# Fitting a nanobody to the strands and loops of a Saccharothrix protein

A protein surface that mixes exposed backbone, greasy side chains and charges asks several things of a binder at once. Backbone groups need hydrogen bond partners at the proper angle, nonpolar patches need a matching shape, and charges need compensation for any water they lose. Our target, a secreted protein from Saccharothrix (possibly one domain of it), has such a site: strands rich in valine, bordered by a helix and loops, with arginines and acidic residues scattered among them.

The target sequence: MPPVDAECYVCSSASGERLHLWLKALPGGGVWAWLAESALPAVEFTREESDRLLTLWADLRRMLHAGESSDQLRCVVVTEVDSRQRTVLVYGLQEGFITYWRVGEPRDPVLLDLNAMDELIEAWTDVRT

The starting binder, a nanobody of 126 residues: QVQLVESGGGLVQAGDSLRLSCAASGRTSDDRINAWFRQAPGKEREFVAAIFWSDGNTYYADSVRGRFTISKDNAKNTVNLRMNSLKSEDTAIYYCAAVRLTFGIVVQNPDDYDYWGQGTQVTVSS

Structure prediction before any mutation:
């Protein structure tokens, strides 16, 4: 069940599944993020991890806007407090869209075109403010 | 510290198959990427294949997709590369590499890998 104080960002997977990414602020400028369709728990980004993620997103968005593609896969690693678990997200850039998926799940990546990427960046930034 | 030792290289004919193995020793983490890179004479080191140890997800260079298979053996702490339908263009020194995952790792970038084997020669004659 989504938390009462979280905001929902709606997106799509590569297979066309409707996805619900729930976001809320954490103390100290972090972000709590939960993909409702995932069997894995929510991810808590520290402020530093969130800043690095936004930097990666800006770079990928710039490449996407320029019509670029890349065979390079970029990793984002988040270390969960008190769980000793590490969450790994893998980002790709294909023609027309950014993809990402979480290591340890079946591979049906989140699919972000330019508008969806802009909306995600805005939603993420708004939660932190 | 992690040590990696490749084995299985050799001389084969075009169209043959070959299996490379990479044995890891020392402190390893399930939170890592293992990869194969290769270097032909006069060329830069290029990505061949990678595997995420935790879930077994694999990634391949376009030039080898469908012909090469990377796999792991948890019990032996080894990573293997099965190479089918070998071509003369596959002639190279093959290196296994590993890195513990951190933010910003690019799977295909050899500069992001911390541990390297000494390499094993694969030669494909036509």
């Amino acid at each position: 069940m989504p938390p009462v104080d979280a905001e929902c960002y709606v997106c799509s997977s590569a297979s066309g599944e409707r996805l619900h990414l729930w976001l809320k602020a954490l103390p100290g400028g972090g972000v709590w993020a939960w993909l409702a369709e995932s069997a894995l728990p929510a991810v808590e980004f520290t402020r530093e991890e969130s800043d690095r993620l936004l930097t990666l997103w800006a770079d990928l968005r710039r490449m996407l806007h320029a019509g670029e593609s890349s065979d390079q896969l970029r990793c984002v690693v988040v270390t969960e407090v008190d769980s000793r678990q590490r969450t790994v997200l893998v980002y790709g850039l294909q023609e027309g869209f950014i993809t990402y998926w979480r290591v340890g799940e079946p591979r049906d990546p989140v699919l972000l075109d330019l508008n969806a990427m802009d909306e995600l960046i805005e939603a993420w930034t708004d939660v932190r403010t | 510290q992690v040590q990696l030792v490749e084995s299985g290289g050799g001389l084969v004919q075009a169209g043959d198959s070959l299996r490379l193995s990479c044995a890891a020793s020392g402190r390893t983490s399930d939170d890592r990427i293992n990869a194969w890179f290769r270097q032909a004479p006069g060329k830069e080191r290029e990505f061949v294949a990678a595997i995420f140890w935790s879930d077994g997800n694999t990634y391949y260079a376009d030039s080898v997709r469908g012909r090469f298979t990377i796999s792991k053996d948890n019990a032996k702490n080894t990573v293997n590369l099965r190479m089918n339908s070998l071509k003369s263009e596959d002639t190279a020194i093959y290196y296994c590499a590993a890195v513990r995952l951190t933010f910003g790792i690019v799977v295909q970038n050899p500069d992001d890998y911390d541990y390297w084997g000494q390499g094993t020669q694969v030669t494909v004659s036509s």

All structures and outcomes here are computed, and none has been measured in a lab. Residues are numbered sequentially along each chain, without an antibody numbering scheme. Each design is compared with the parent sequence, meaning the best one so far.

In the starting model, the binder's third binding loop, CDR3, pairs its backbone with target Leu73 and Cys75 and reaches the helix. CDR2 lies against target Trp101, Val103 and their neighbours, while CDR1 meets target Arg86.

## CDR3 beside target Arg86

The first change is R100G. Binder Arg100 sits in CDR3, with its positive charge close to that of target Arg86. Built into the parent sequence, R100G is predicted to loosen binding greatly, and it is dropped. The model cannot place this variant reliably, so no contacts explain the result. Glycine may make the loop too flexible, at a cost that outweighs any relief from repulsion.

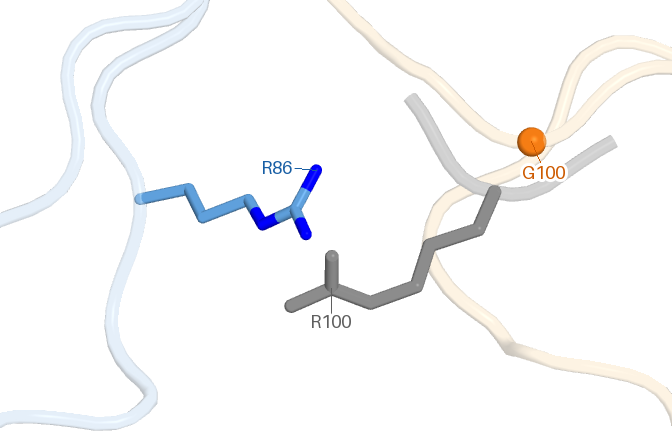
R100G beside target Arg86, with the old side chain in gray, the new residue in orange and the target in blue. Each close-up shows one of several predicted models, with close polar atoms joined by dashes; a bond that most other predictions lack is treated as absent in the text.

## CDR2 and the middle of CDR3

D55A+V106R alters two loops. In CDR2, binder Asp55 rests against target Val103 and Gly104 and hydrogen bonds to the latter's backbone. In CDR3, Val106 touches target Gln72. Set against the parent sequence, this design is predicted to bind worse. Ala55 only grazes the target loop, and Arg106 lies against target Arg74. The lost hydrogen bond or the meeting of two positive charges could be responsible, and the parent stays.

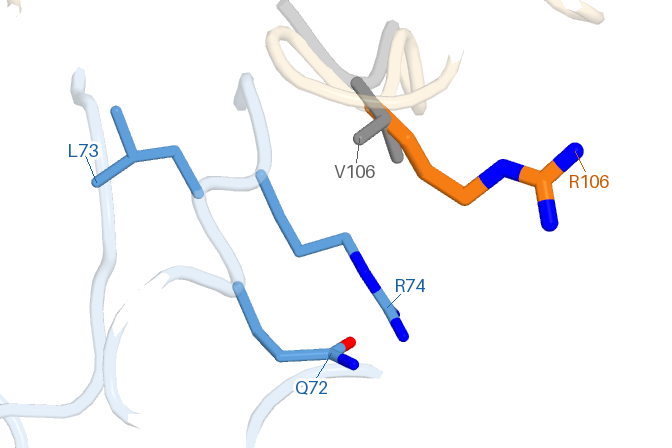
V106R with target Gln72, Leu73 and Arg74.

F52H+F103Y makes two binder rings more polar. Phe52 in CDR2 covers target Cys75, Val90 and Val103. Phe103 in CDR3 nestles against target Arg52, Leu53 and Val76, and its backbone hydrogen bonds to Arg52. The computed call is that binding is sharply down. No dependable complex emerges. Polar atoms may be unwelcome on these largely greasy patches, but this design cannot separate the two changes.

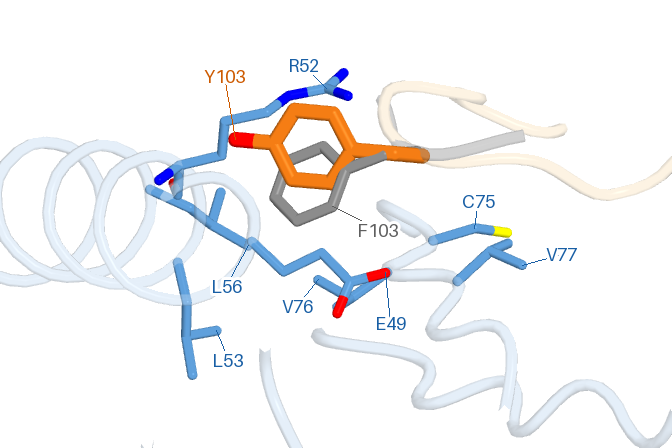
F103Y, laid onto the earlier design's pose, near target Arg52, Leu53, Leu56 and Val76.

F52M changes only the binder ring that covers target Cys75, Val90 and Val103. In the model it seems to hurt binding, so Phe52 stays. Met52 keeps just the Val103 contact, and binder Ile105 loses its packing against target Cys75. New contacts from binder Thr58 to target Arg107 and from binder Val106 to target Arg74 do not compensate. A broad, rigid ring probably spans this patch better than a flexible chain.

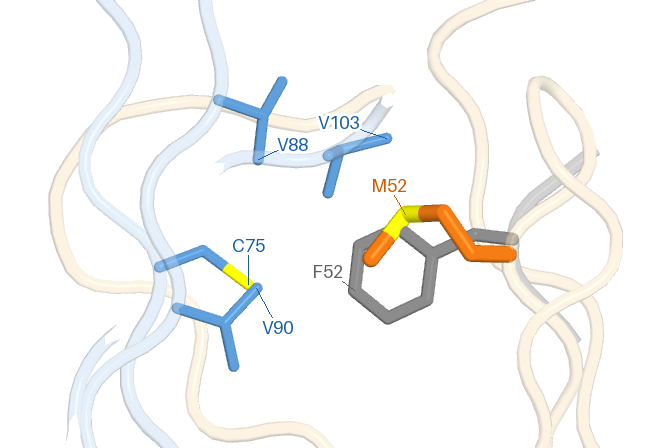
F52M with target Cys75, Val88, Val90 and Val103.

D55A+V107I again replaces binder Asp55, which bonds to the backbone of target Gly104. It also enlarges binder Val107, a CDR3 residue that meets target Leu73 through both packing and a backbone hydrogen bond. The pair is expected to raise affinity, and both changes enter the parent sequence.

Ile107 keeps its hold on Leu73 and also reaches target Cys75. Ala55 makes little contact, but binder Asn57 takes over, touching target Val103 and bonding to the backbone of target Gly104. Binder Phe52 and Leu101 lose some nonpolar contacts. Isoleucine's extra carbon plausibly fills a gap, although neither change is tested alone.

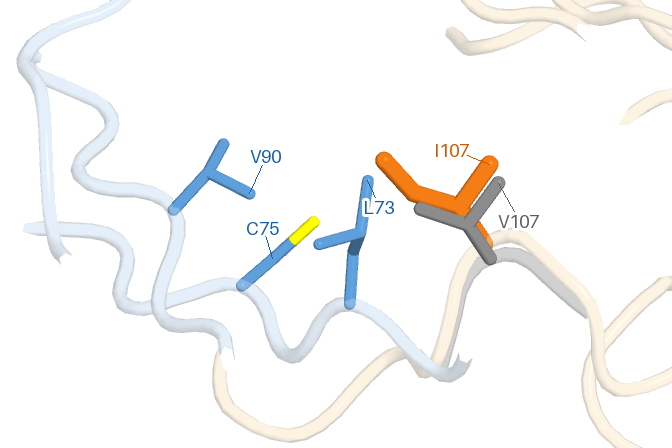
V107I with target Leu73, Cys75 and Val90.

## Around the strands: CDR1, CDR3 and CDR2

D31Y replaces the CDR1 aspartate that leans on target Arg86 and forms a salt bridge with it. With this change applied, predicted binding is greatly reduced, and Asp31 is kept. The variant has no trustworthy placement. Tyrosine cannot supply a negative charge, so the missing salt bridge is a likely cause, though its bulk may also matter.

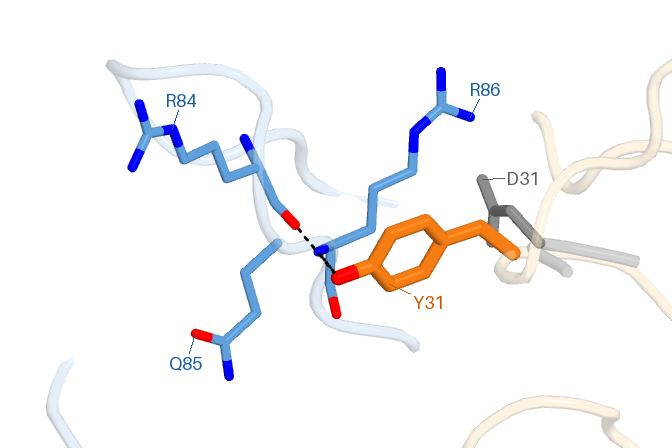
D31Y with target Arg84, Gln85 and Arg86.

I105W puts the largest side chain on a CDR3 residue whose backbone pairs with that of target Cys75. Introduced into the parent sequence, it weakens modelled binding severely and is discarded. The model settles on no convincing arrangement. Backbone pairing fixes where a side chain points, so tryptophan may have no way to fit without prying the chains apart.

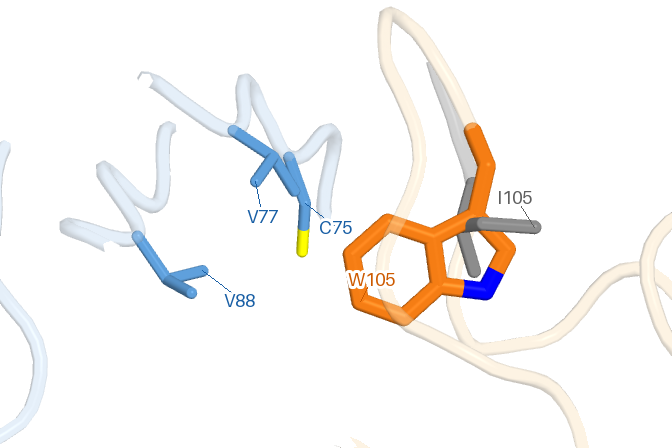
I105W with target Cys75, Val77 and Val88.

A55I enlarges the CDR2 alanine that just brushes target Val103 and Gly104. Compared with the parent sequence, its binding is computed to be far worse. Again the complex is too uncertain to read. Since aspartate and alanine are both accommodated here, the bulky, branched isoleucine may crowd the target loop or strain the binder's own turn. Ala55 remains.

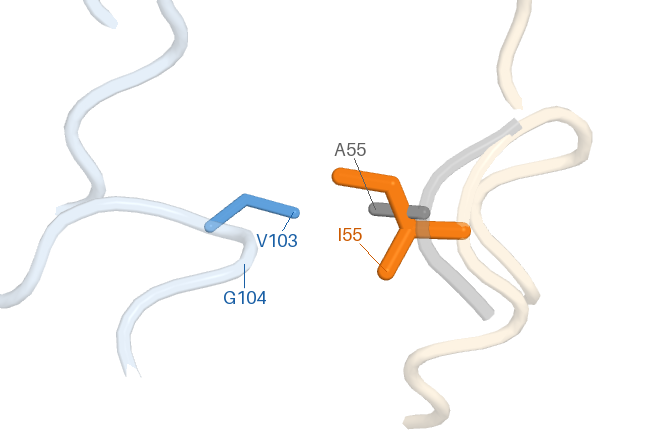
A55I with target Val103 and Gly104.

## CDR3 on its way to the helix

L101P changes a binder leucine that now touches target Val77 and hydrogen bonds through its backbone to target Arg86. Here the prediction is that binding is up, and the change is carried forward.

Pro101 gives up the Val77 contact but keeps the hydrogen bond, which proline can accept through its carbonyl. Binder Arg100 now rests against target Arg86, binder Ala55 touches target Val103, and binder Phe52 trades target Cys75 for Val90. Proline restricts the backbone, so it may hold CDR3 in a shape suited to the site.

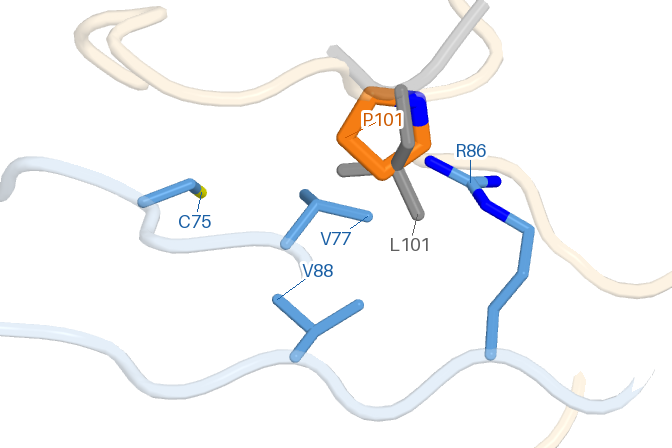
L101P with target Cys75, Val77, Arg86 and Val88.

T102F+F103V effectively moves a ring one place back along CDR3. Binder Thr102 only skims target Cys75, Val77 and Arg86, whereas Phe103 presses against target Arg52, Leu53, Val76 and Val77. The pair is expected to lower affinity substantially and is not kept. Phe102 finds almost nothing to touch, while binder Val103 loses Leu53, Val77 and the backbone bond to Arg52. The new ring apparently cannot stand in for the old one, though either change could contribute.

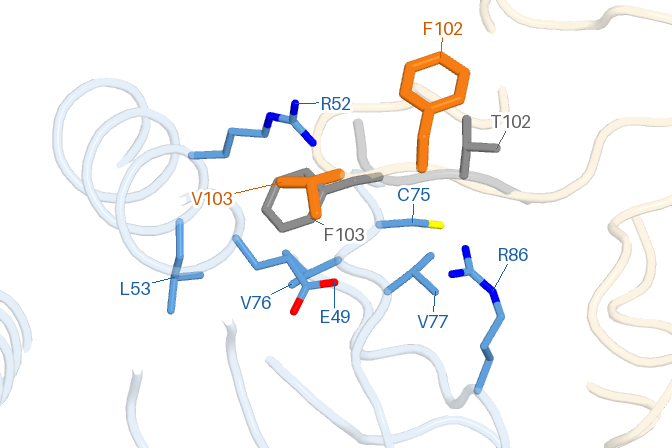
T102F+F103V with target Arg52, Leu53, Cys75, Val76, Val77 and Arg86.

## Polar contacts with the target's loops

N57E adds a negative charge to CDR2, where binder Asn57 by now makes only glancing contact with target Trp101, Val103 and Gly104. With it in place, modelled binding is enhanced, and Glu57 joins the parent sequence.

The glutamate hydrogen bonds to target Trp101 and forms a salt bridge with target Arg107. The backbone of binder Thr58 also bonds to that arginine, while binder Ala55 slips off target Val103. A longer, acidic side chain seems well matched to a spot where a tryptophan NH and a positive charge are both within reach.

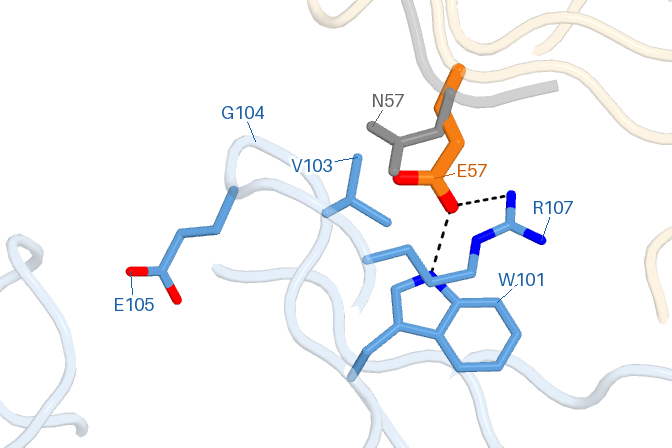
N57E with target Trp101, Val103, Gly104, Glu105 and Arg107.

Q108R replaces a CDR3 glutamine that hydrogen bonds to the backbone of target Asp71 and Leu73 and lies against Gln72 and Leu73. Added to the parent sequence, it is predicted to loosen binding by a wide margin, so Gln108 stays.

Arg108 gains a salt bridge with target Asp71 but loses the bonds to the backbone. Across the interface, binder Glu57 and Thr58 lose their salt bridge and hydrogen bond to target Arg107. A new charge pair is probably poor payment for a precisely placed amide.

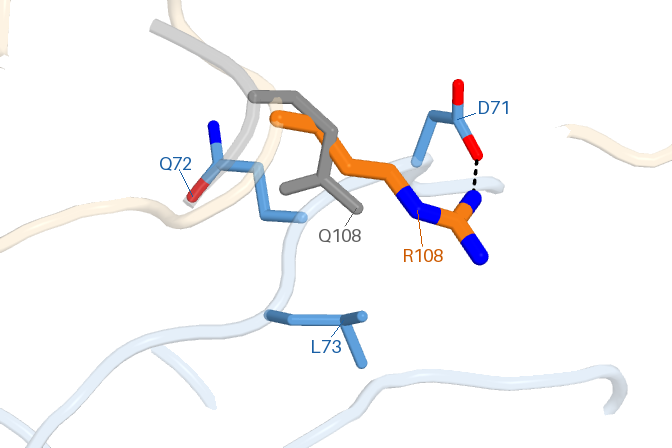
Q108R with target Asp71, Gln72 and Leu73.

## The patch between helix and strand

F103Y, now on its own, adds a hydroxyl to binder Phe103. In the parent sequence, this residue contacts target Glu49, Arg52, Leu53 and Val76, with a backbone hydrogen bond to Arg52. The change seems to hurt predicted binding badly. Tyr103 keeps Glu49 and Arg52 and picks up target Val77, but loses Leu53, Val76 and the hydrogen bond. There may be neither room nor a partner for a hydroxyl where the ring normally sits.

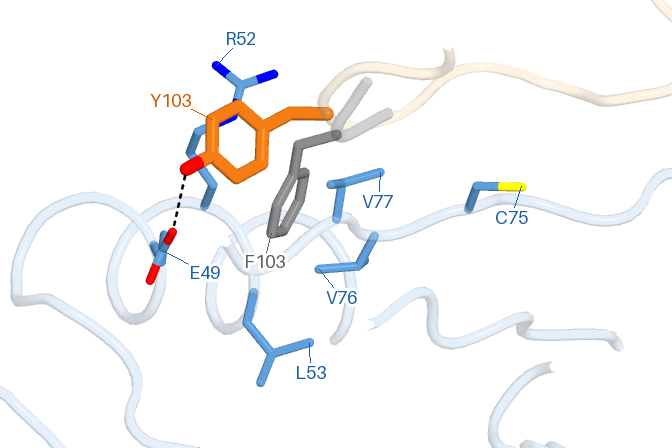
F103Y with target Glu49, Arg52, Leu53, Val76 and Val77.

F103E, made from the same parent, puts an acid in place of the ring that lies against target Arg52 and Leu53. Its computed binding is judged far worse. Glu103 touches target Arg52 and Val76 and bonds to the backbone of Val77, but it forms no salt bridge with the arginine and loses Leu53. The bonds from binder Glu57 and Thr58 to target Arg107 also disappear. Despite the nearby positive charge, this patch appears to prefer a nonpolar occupant.

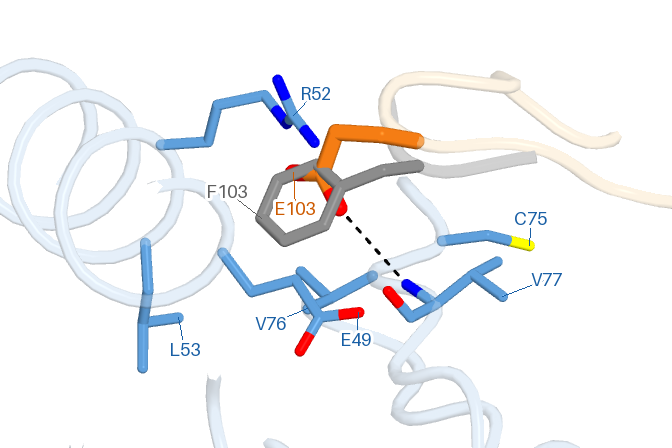
F103E with target Glu49, Arg52, Leu53, Val76 and Val77.

F103N swaps the same ring, seated between the target helix and Val76, for a small neutral amide. The model's call is that binding is steeply down, and Phe103 stays. Asn103 touches target Arg52, Val76 and Val77 and bonds to the Val77 backbone, while the same links to target Arg107 are lost. Tyrosine, glutamate and asparagine all give up Leu53 and the backbone bond to Arg52, which suggests that both the shape and the greasiness of phenylalanine matter.

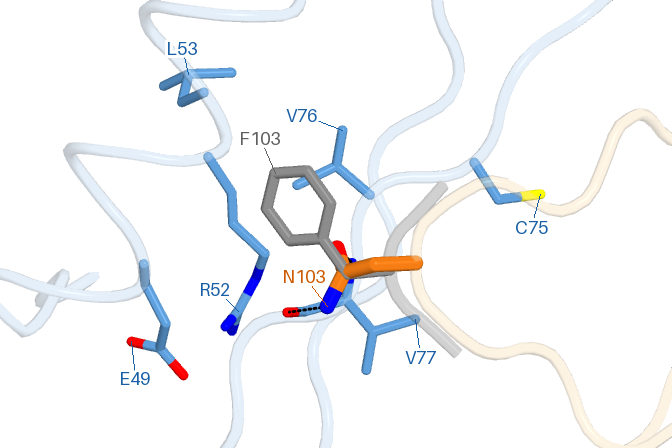
F103N with target Glu49, Arg52, Leu53, Val76 and Val77.

## The whole interface

The best design carries D55A+N57E+L101P+V107I and is predicted to bind far better than the starting nanobody.

Its sequence: QVQLVESGGGLVQAGDSLRLSCAASGRTSDDRINAWFRQAPGKEREFVAAIFWSAGETYYADSVRGRFTISKDNAKNTVNLRMNSLKSEDTAIYYCAAVRPTFGIVIQNPDDYDYWGQGTQVTVSS

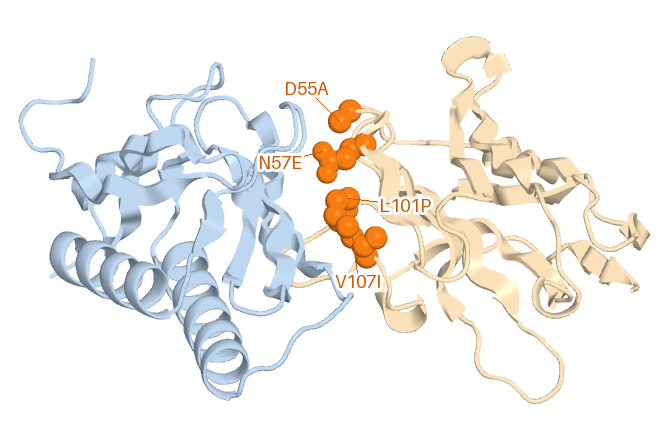
The whole final complex, with the target in pale blue, the binder in pale orange and the side chains that differ from the start as orange spheres.

The predictions favor a binder whose CDR3 pairs with the target strand, through the backbones of binder Gly104 and Ile105 at target Cys75 and of binder Ile107 at target Leu73. Medium, branched, nonpolar side chains suit positions 105 and 107, although the gain with Ile107 is seen only alongside Ala55. On either side of this stretch, the models prefer proline at 101, probably for its stiffness, and glutamine at 108 to bond with the target backbone.

They also favor plain aromatic rings on the greasy patches: binder Phe103 against target Leu53 and Val76, and binder Phe52 over target Val88, Val90 and Val103. Acids fit where they can reach an arginine, as binder Asp31 does with target Arg86 and binder Glu57 with target Arg107. Binder Tyr59 also covers target Leu73, Trp101 and Arg107, but is never varied.

The same predictions argue against polar or smaller replacements for Phe103, methionine at 52, bulky residues at 55 or 105, and tyrosine in place of Asp31. They also discourage designing by charge alone, since removing an apparent repulsion with glycine at 100 and adding a salt bridge with arginine at 108 both carry a large computed cost.